Biochemist: A lone tryptophan sits in a loop at this site, which otherwise consists mostly of strand and helix residues. The target is a WGR domain-containing protein from Micromonosporaceae, and the binder is an antibody Fv.

Target sequence: MGRVEHWFNRSYRAGRRDVYLLRTPTGWQVVGREGGSGGREVTYYFDDEAEARRMVQAMKDAVPAHLGNWALMPQPPGR

Starting Fv: VH: EVQLVESGGGLVQPGGSLRLSCAASGFTLSSDVMSWVRQAPGKGLEWVSLILEGGSRTYYADSVKGRFTISRDNSKNTLYLQMNSLRAEDTAVYYCARNKLLFLGFLLAVWGQGTLVTVSS VL: DIQMTQSPSSLSASVGDRVTITCQASQDLSKSLNWYQQKPGKAPKLLIYDADTLETGVPSRFSGSGSGTDFTFTISSLQPEDIATYYCQQDNNGIMTFGQGTKVEIK

Structural biologist: Every structure and change in binding we discuss is a computational prediction rather than an observation. Numbering runs sequentially along each chain, not by an antibody scheme. Binder residues carry VH or VL, and all others belong to the target. Each variant is compared with the baseline, the best design up to that point.

Biochemist: What happens with VH F103A and L104D, both in CDR-H3?

Structural biologist: The variant ranks far worse. In the baseline, VH Phe103 nestles among Arg17, Val19, Gly32, Arg33, Met59, Val63 and that tryptophan, Trp70. VH Leu104 lies against Glu34, Arg40 and Val42, and its backbone hydrogen-bonds to Arg40. The variant has no reliable pose, so I can only infer that alanine leaves a pocket empty and aspartate sits poorly beside Glu34.

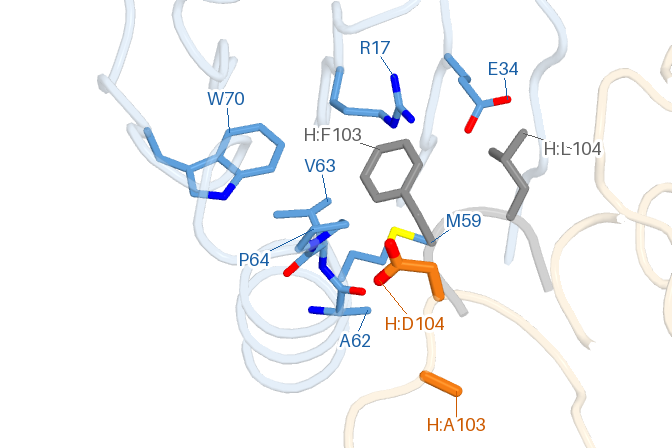
VH F103A and L104D laid onto the baseline pose near target Arg17, Glu34, Met59 and Trp70, with old side chains gray, new ones orange and target residues blue. The close-ups each come from a single predicted structure, whose polar contacts are dashed; the discussion ignores those that don't recur across predictions.

Biochemist: How about VH R57G in CDR-H2 with VL N92G in CDR-L3?

Structural biologist: That pair is predicted to be very damaging, and the Fv cannot be placed with confidence. VH Arg57 normally forms a salt bridge with Asp47, rests on Tyr45 and Phe46, and hydrogen-bonds to the Tyr45 backbone. VL Asn92 only grazes Arg40. The glycines remove those side chains and may also loosen both loops.

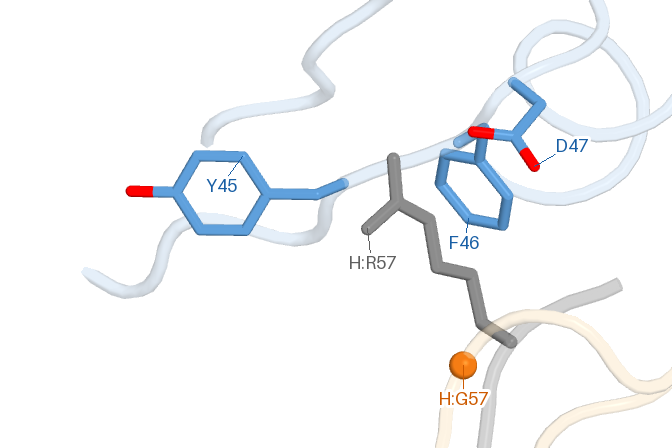
VH R57G beside target Tyr45, Phe46 and Asp47.

Biochemist: And VH L101Q and L104R together with VL S30R?

Structural biologist: This ranks much worse. The baseline has VH Leu101 against Ala58 and Met59 on the helix, while VL Ser30, in CDR-L1, hydrogen-bonds to Glu34 and touches Arg40. There is no trustworthy pose to inspect, but both leucines give way to polar residues, and the new arginines could crowd or repel Arg40.

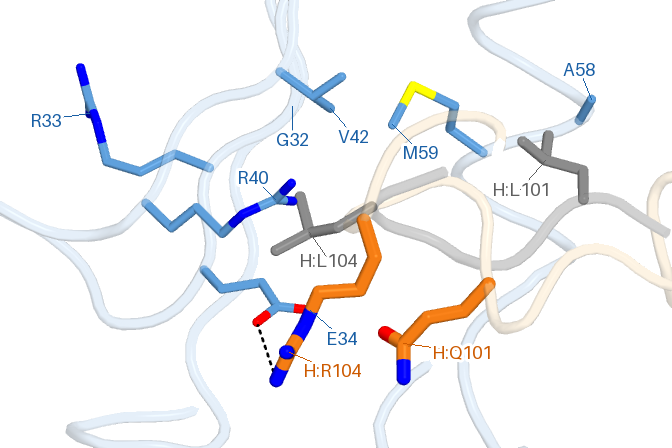
VH L104R and L101Q with target Glu34, Arg40, Val42, Ala58 and Met59.

Biochemist: What does VH F103L do alongside VL G94P?

Structural biologist: Together they are predicted to be severely damaging, and no convincing complex emerges. Leucine remains hydrophobic but lacks the broad ring of VH Phe103, so it may underfill the pocket. VL Gly94 merely brushes Tyr44, yet proline there could distort CDR-L3. Either substitution might be responsible.

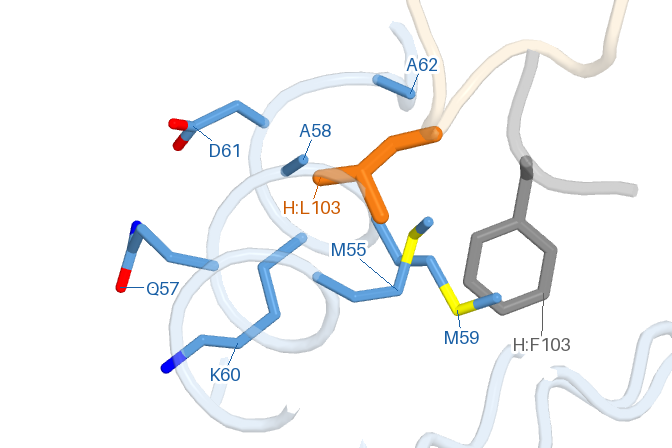
VH F103L laid onto the baseline pose, near target Met55, Ala58, Met59 and Ala62.

Biochemist: Suppose we take VH F103Y and G105N with VL N93S?

Structural biologist: It ranks worse. VH Tyr103 stays in the pocket and adds hydrogen bonds to the backbones of Asp18 and Arg33, but loses Gly32 and Trp70. VH Asn105 gives up the glycine's faint touch on Tyr44. VL Ser93 keeps the asparagine's bond to the Thr43 backbone without its packing against Val42. Elsewhere, VH Leu104 gains Gly32 and Arg33, while VH Arg57 leaves Phe46. The new contacts apparently fail to repay the lost ones.

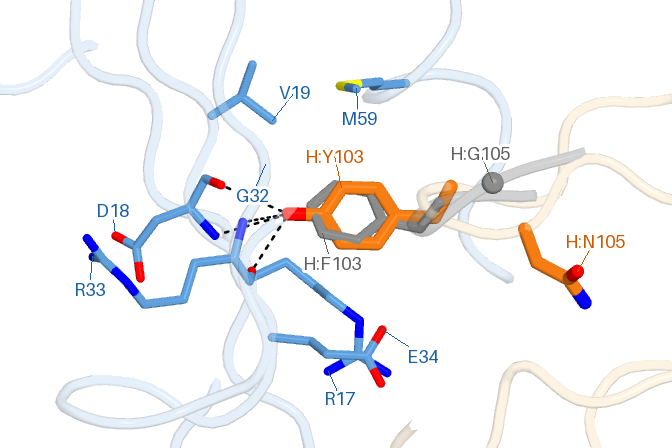
VH F103Y and G105N with target Arg17, Asp18, Val19, Arg33 and Met59.

Biochemist: What about VH L52R, in CDR-H2, plus VL S30N?

Structural biologist: That variant ranks far worse, so the starting design remains the baseline. VH Leu52 leans on Phe46, and arginine would bring a charge to that aromatic surface. Asparagine may also disturb the bond from VL Ser30 to Glu34. Without a dependable pose, both explanations are tentative.

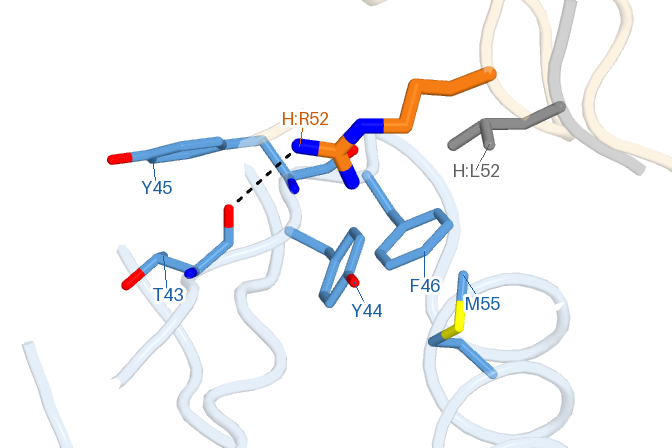
VH L52R near target Tyr44, Phe46 and Met55.

Biochemist: How do VH E53M and R57S fare, both in CDR-H2?

Structural biologist: They rank far better, and both enter the baseline. VH Glu53 hardly reaches Glu51 and Arg54, whereas methionine lies along the helix against Arg54, Met55 and Ala58. That plausibly adds nonpolar contact while removing a negative charge near Glu51. VH Ser57 gives up the Asp47 salt bridge and the packing on Tyr45, but retains the Tyr45 backbone bond and the Phe46 contact.

Around them, VH Leu52 gains Tyr44, the VH Ser56 backbone bonds to Glu51, and VH Tyr59 bonds to the Tyr45 backbone. VL Ser30 stops resting on Arg40, and VL Asp91 loses its hydrogen bond to Tyr44. I cannot divide the credit, but the salt bridge looks dispensable in this setting.

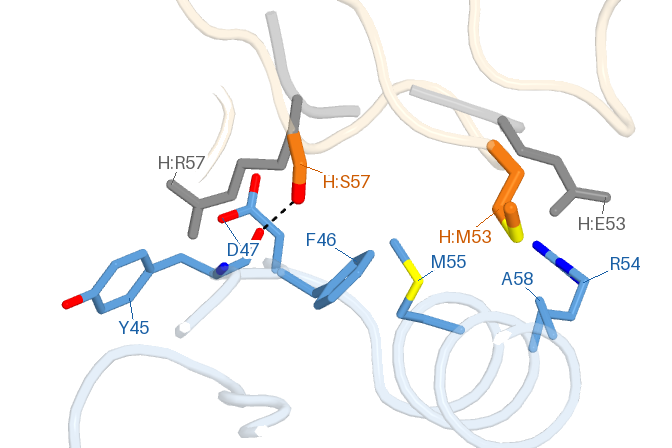
VH R57S and E53M with target Tyr45, Phe46, Asp47, Arg54, Met55 and Ala58.

Biochemist: From there, what follows from VH L52P and Y59A?

Structural biologist: The combination is predicted to be highly damaging. In this baseline, VH Leu52 contacts Tyr44, Phe46 and Met55, and VH Tyr59 bonds to the Tyr45 backbone. Neither replacement holds any lasting contact, and VH Met53 also slips off Arg54. CDR-H2 seems to lose hydrophobic packing and a bond to the strand at once.

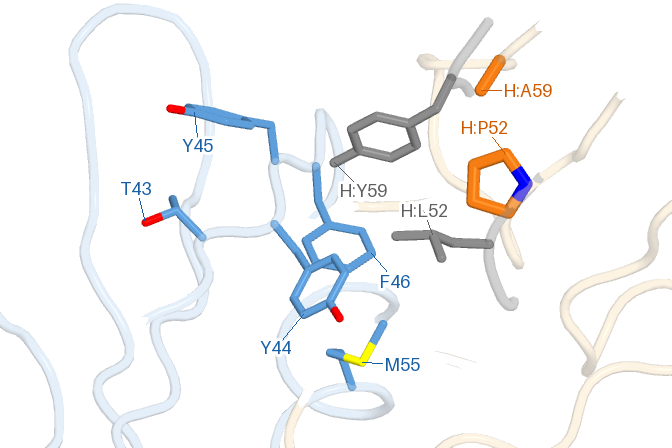
VH L52P and Y59A near target Tyr44, Tyr45, Phe46 and Met55.

Biochemist: And in CDR-H3, VH L101G, F103Y and G105D?

Structural biologist: These rank much worse, with no credible placement on the target. Glycine removes the VH Leu101 side chain from Ala58 and Met59, tyrosine adds a hydroxyl to the pocket, and aspartate introduces charge where VH Gly105 skims Tyr44. Both variants containing VH Tyr103 lose ground, but both also replace VH Gly105, so tyrosine cannot be singled out.

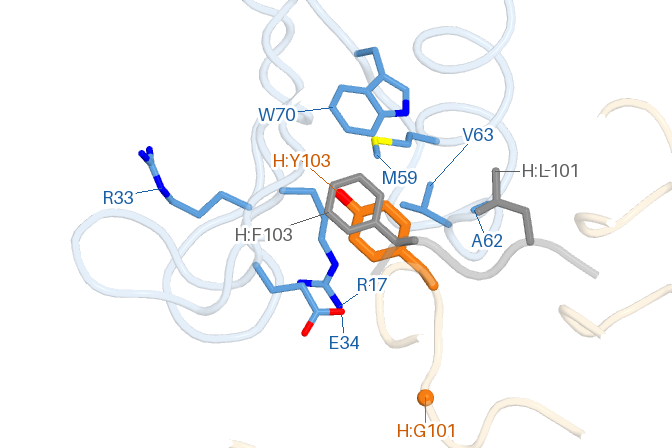
VH F103Y and L101G with target Arg17, Arg33, Met59, Ala62 and Trp70.

Biochemist: What about VL S30G and S32L in CDR-L1?

Structural biologist: They are predicted to be advantageous, and both are carried forward. VL Ser30 loses its hydrogen bond to Glu34 and VL Ser32 its bond to Arg40, with each replacement only brushing Arg40. Meanwhile, VH Leu101 gains Ala62. The contacts do not really explain the improvement, though they suggest those serine bonds are expendable.

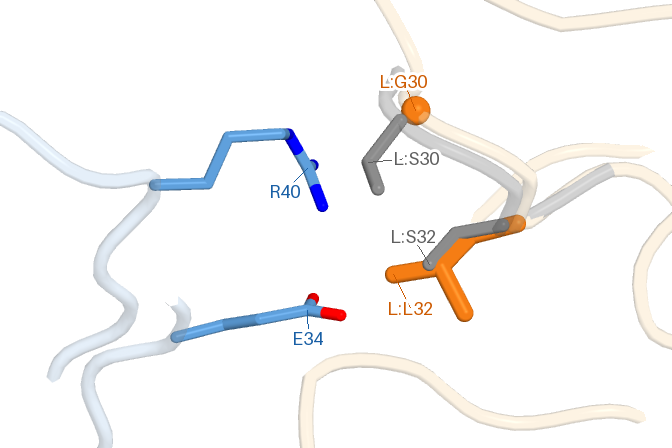
VL S30G and S32L beside target Glu34 and Arg40.

Biochemist: How does the variant with VH L102F and L104V compare?

Structural biologist: It ranks worse. VH Leu102 just reaches Ala62, and phenylalanine finds no stable partner. VH Leu104 now covers Gly32, Glu34, Arg40 and Val42, and valine keeps all but Gly32. VH Phe103 picks up Glu34 and VL Leu32 settles against Arg40, without rescuing the variant. Valine's shorter reach may matter, as may a bulky ring with nothing to rest on.

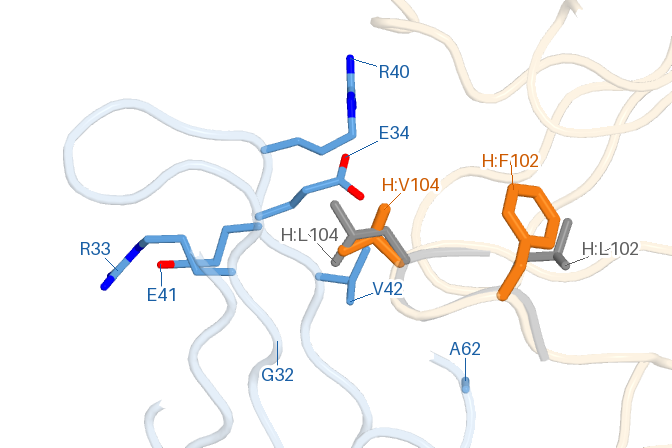
VH L104V and L102F with target Gly32, Glu34, Arg40, Val42 and Ala62.

Biochemist: What is the prediction for VH S57D with F103N?

Structural biologist: They are predicted to be strongly damaging, leaving the pose unresolved. Small, polar asparagine is probably a poor substitute for a ring among Val19, Met59, Val63 and Trp70. Aspartate could also upset the contacts of VH Ser57 with Tyr45 and Phe46 by bringing a like charge toward Asp47.

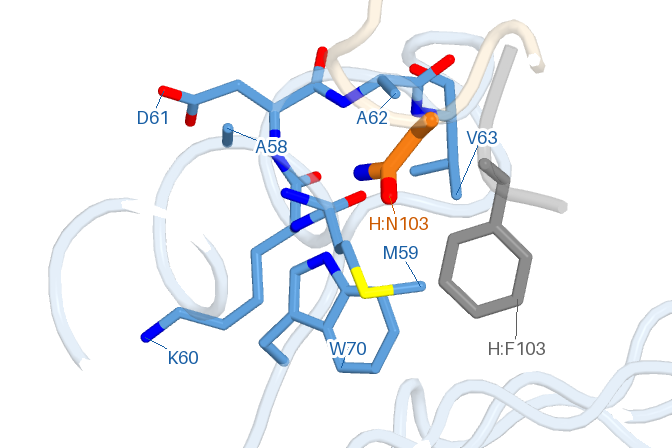
VH F103N laid onto the baseline pose, near target Met59, Ala62, Val63 and Trp70.

Biochemist: And VH L101D with L104I?

Structural biologist: This one ranks far worse, and the Fv shifts on the target. VH Leu101 covers Met55, Ala58, Met59 and Ala62, whereas aspartate leaves that patch and ends up near the similarly charged Glu34. VH Ile104 touches Arg40 and bonds to it through its own backbone, but loses Gly32, Glu34 and Val42.

VH Leu52 also leaves Tyr44 and Phe46, VH Met53 trades Met55 for Ala62, and VH Leu102 gains Ala58 and a backbone bond to Tyr44. My inference is that a charge on the nonpolar helix face helps displace the interface, though isoleucine may contribute.

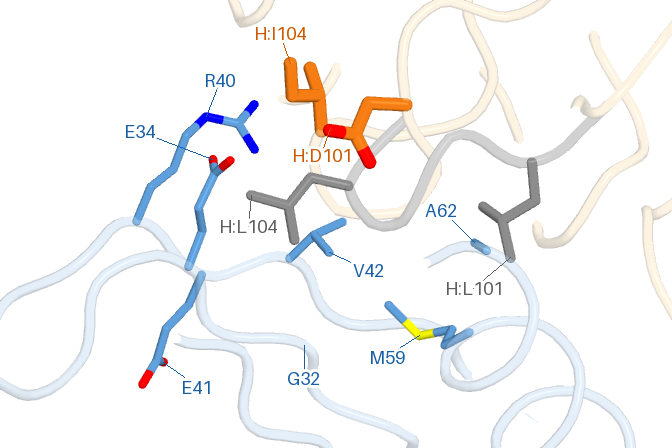
VH L104I and L101D with target Glu34, Arg40, Val42, Met59 and Ala62.

Biochemist: What comes of VH L52F, N99L and K100R?

Structural biologist: The variant ranks better and becomes the baseline. VH Phe52 keeps Tyr44 and Phe46 and adds Met55, which the leucine reaches in an earlier baseline but not the latest. New backbone hydrogen bonds link VH Ser30 to Arg54, and VH Gly54 and VH Gly55 to Glu51. A ring plausibly suits this aromatic and methionine surface. VH positions 99 and 100 have no persistent target contact before or after, but they could help by shaping CDR-H3.

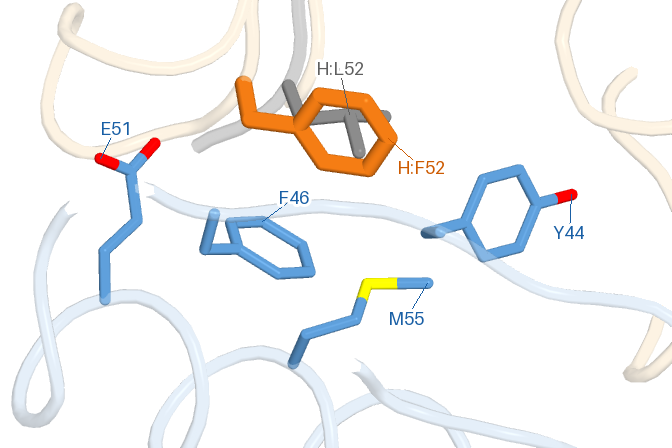
VH L52F with target Tyr44, Phe46, Glu51 and Met55.

Biochemist: How about VH L108F with VL L29I?

Structural biologist: They are predicted to be tolerated, ranking about level, and are not kept. Neither residue at VH position 108 in CDR-H3 engages the target steadily, and either one at VL position 29 only grazes Arg40. VL Asp91 regains its bond to Tyr44 with no evident benefit.

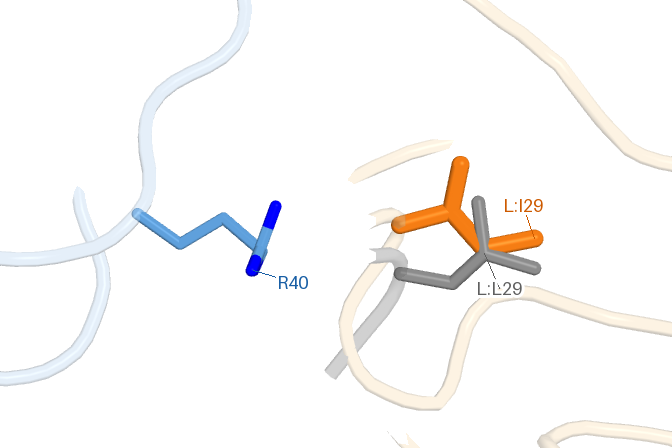
VL L29I beside target Arg40.

Biochemist: Which design is best overall?

Structural biologist: The one carrying VH L52F, E53M, R57S, N99L and K100R with VL S30G and S32L. It ranks far better than the start, and its interface is predicted with confidence.

Final Fv: VH: EVQLVESGGGLVQPGGSLRLSCAASGFTLSSDVMSWVRQAPGKGLEWVSLIFMGGSSTYYADSVKGRFTISRDNSKNTLYLQMNSLRAEDTAVYYCARLRLLFLGFLLAVWGQGTLVTVSS VL: DIQMTQSPSSLSASVGDRVTITCQASQDLGKLLNWYQQKPGKAPKLLIYDADTLETGVPSRFSGSGSGTDFTFTISSLQPEDIATYYCQQDNNGIMTFGQGTKVEIK

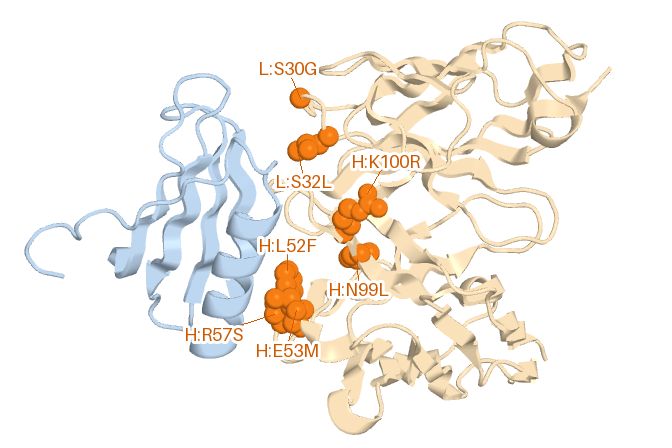
The whole final complex, with the target pale blue, the binder pale orange and side chains that differ from the start as orange spheres.

Biochemist: So what does this target want from a binder?

Structural biologist: The predictions favor a hydrophobic CDR-H3: VH Phe103 in the pocket by Trp70, VH Leu101 on the helix around Met59, VH Leu104 over the strands at Glu34 and Val42, and VH Phe106 on Tyr44.

In CDR-H2, they favor aromatic VH Phe52 against Tyr44, Phe46 and Met55, with flexible, nonpolar VH Met53 along the helix. Small residues from VH Gly54 to VH Ser56 hydrogen-bond to Glu51, while VH Ser57 and VH Tyr59 bond to the Tyr45 backbone. VL plays a smaller part, with VL Asp28 forming a salt bridge to Arg40 and VL Asn93 meeting Val42 and the Thr43 backbone.

Because the substitutions come in groups, the warnings are provisional. The predictions argue against charge at VH 52, 101 or 104, smaller or more polar residues at VH 103, and proline at VH 52 or VL 94. They favor preserving snug nonpolar packing over saving every hydrogen bond or salt bridge.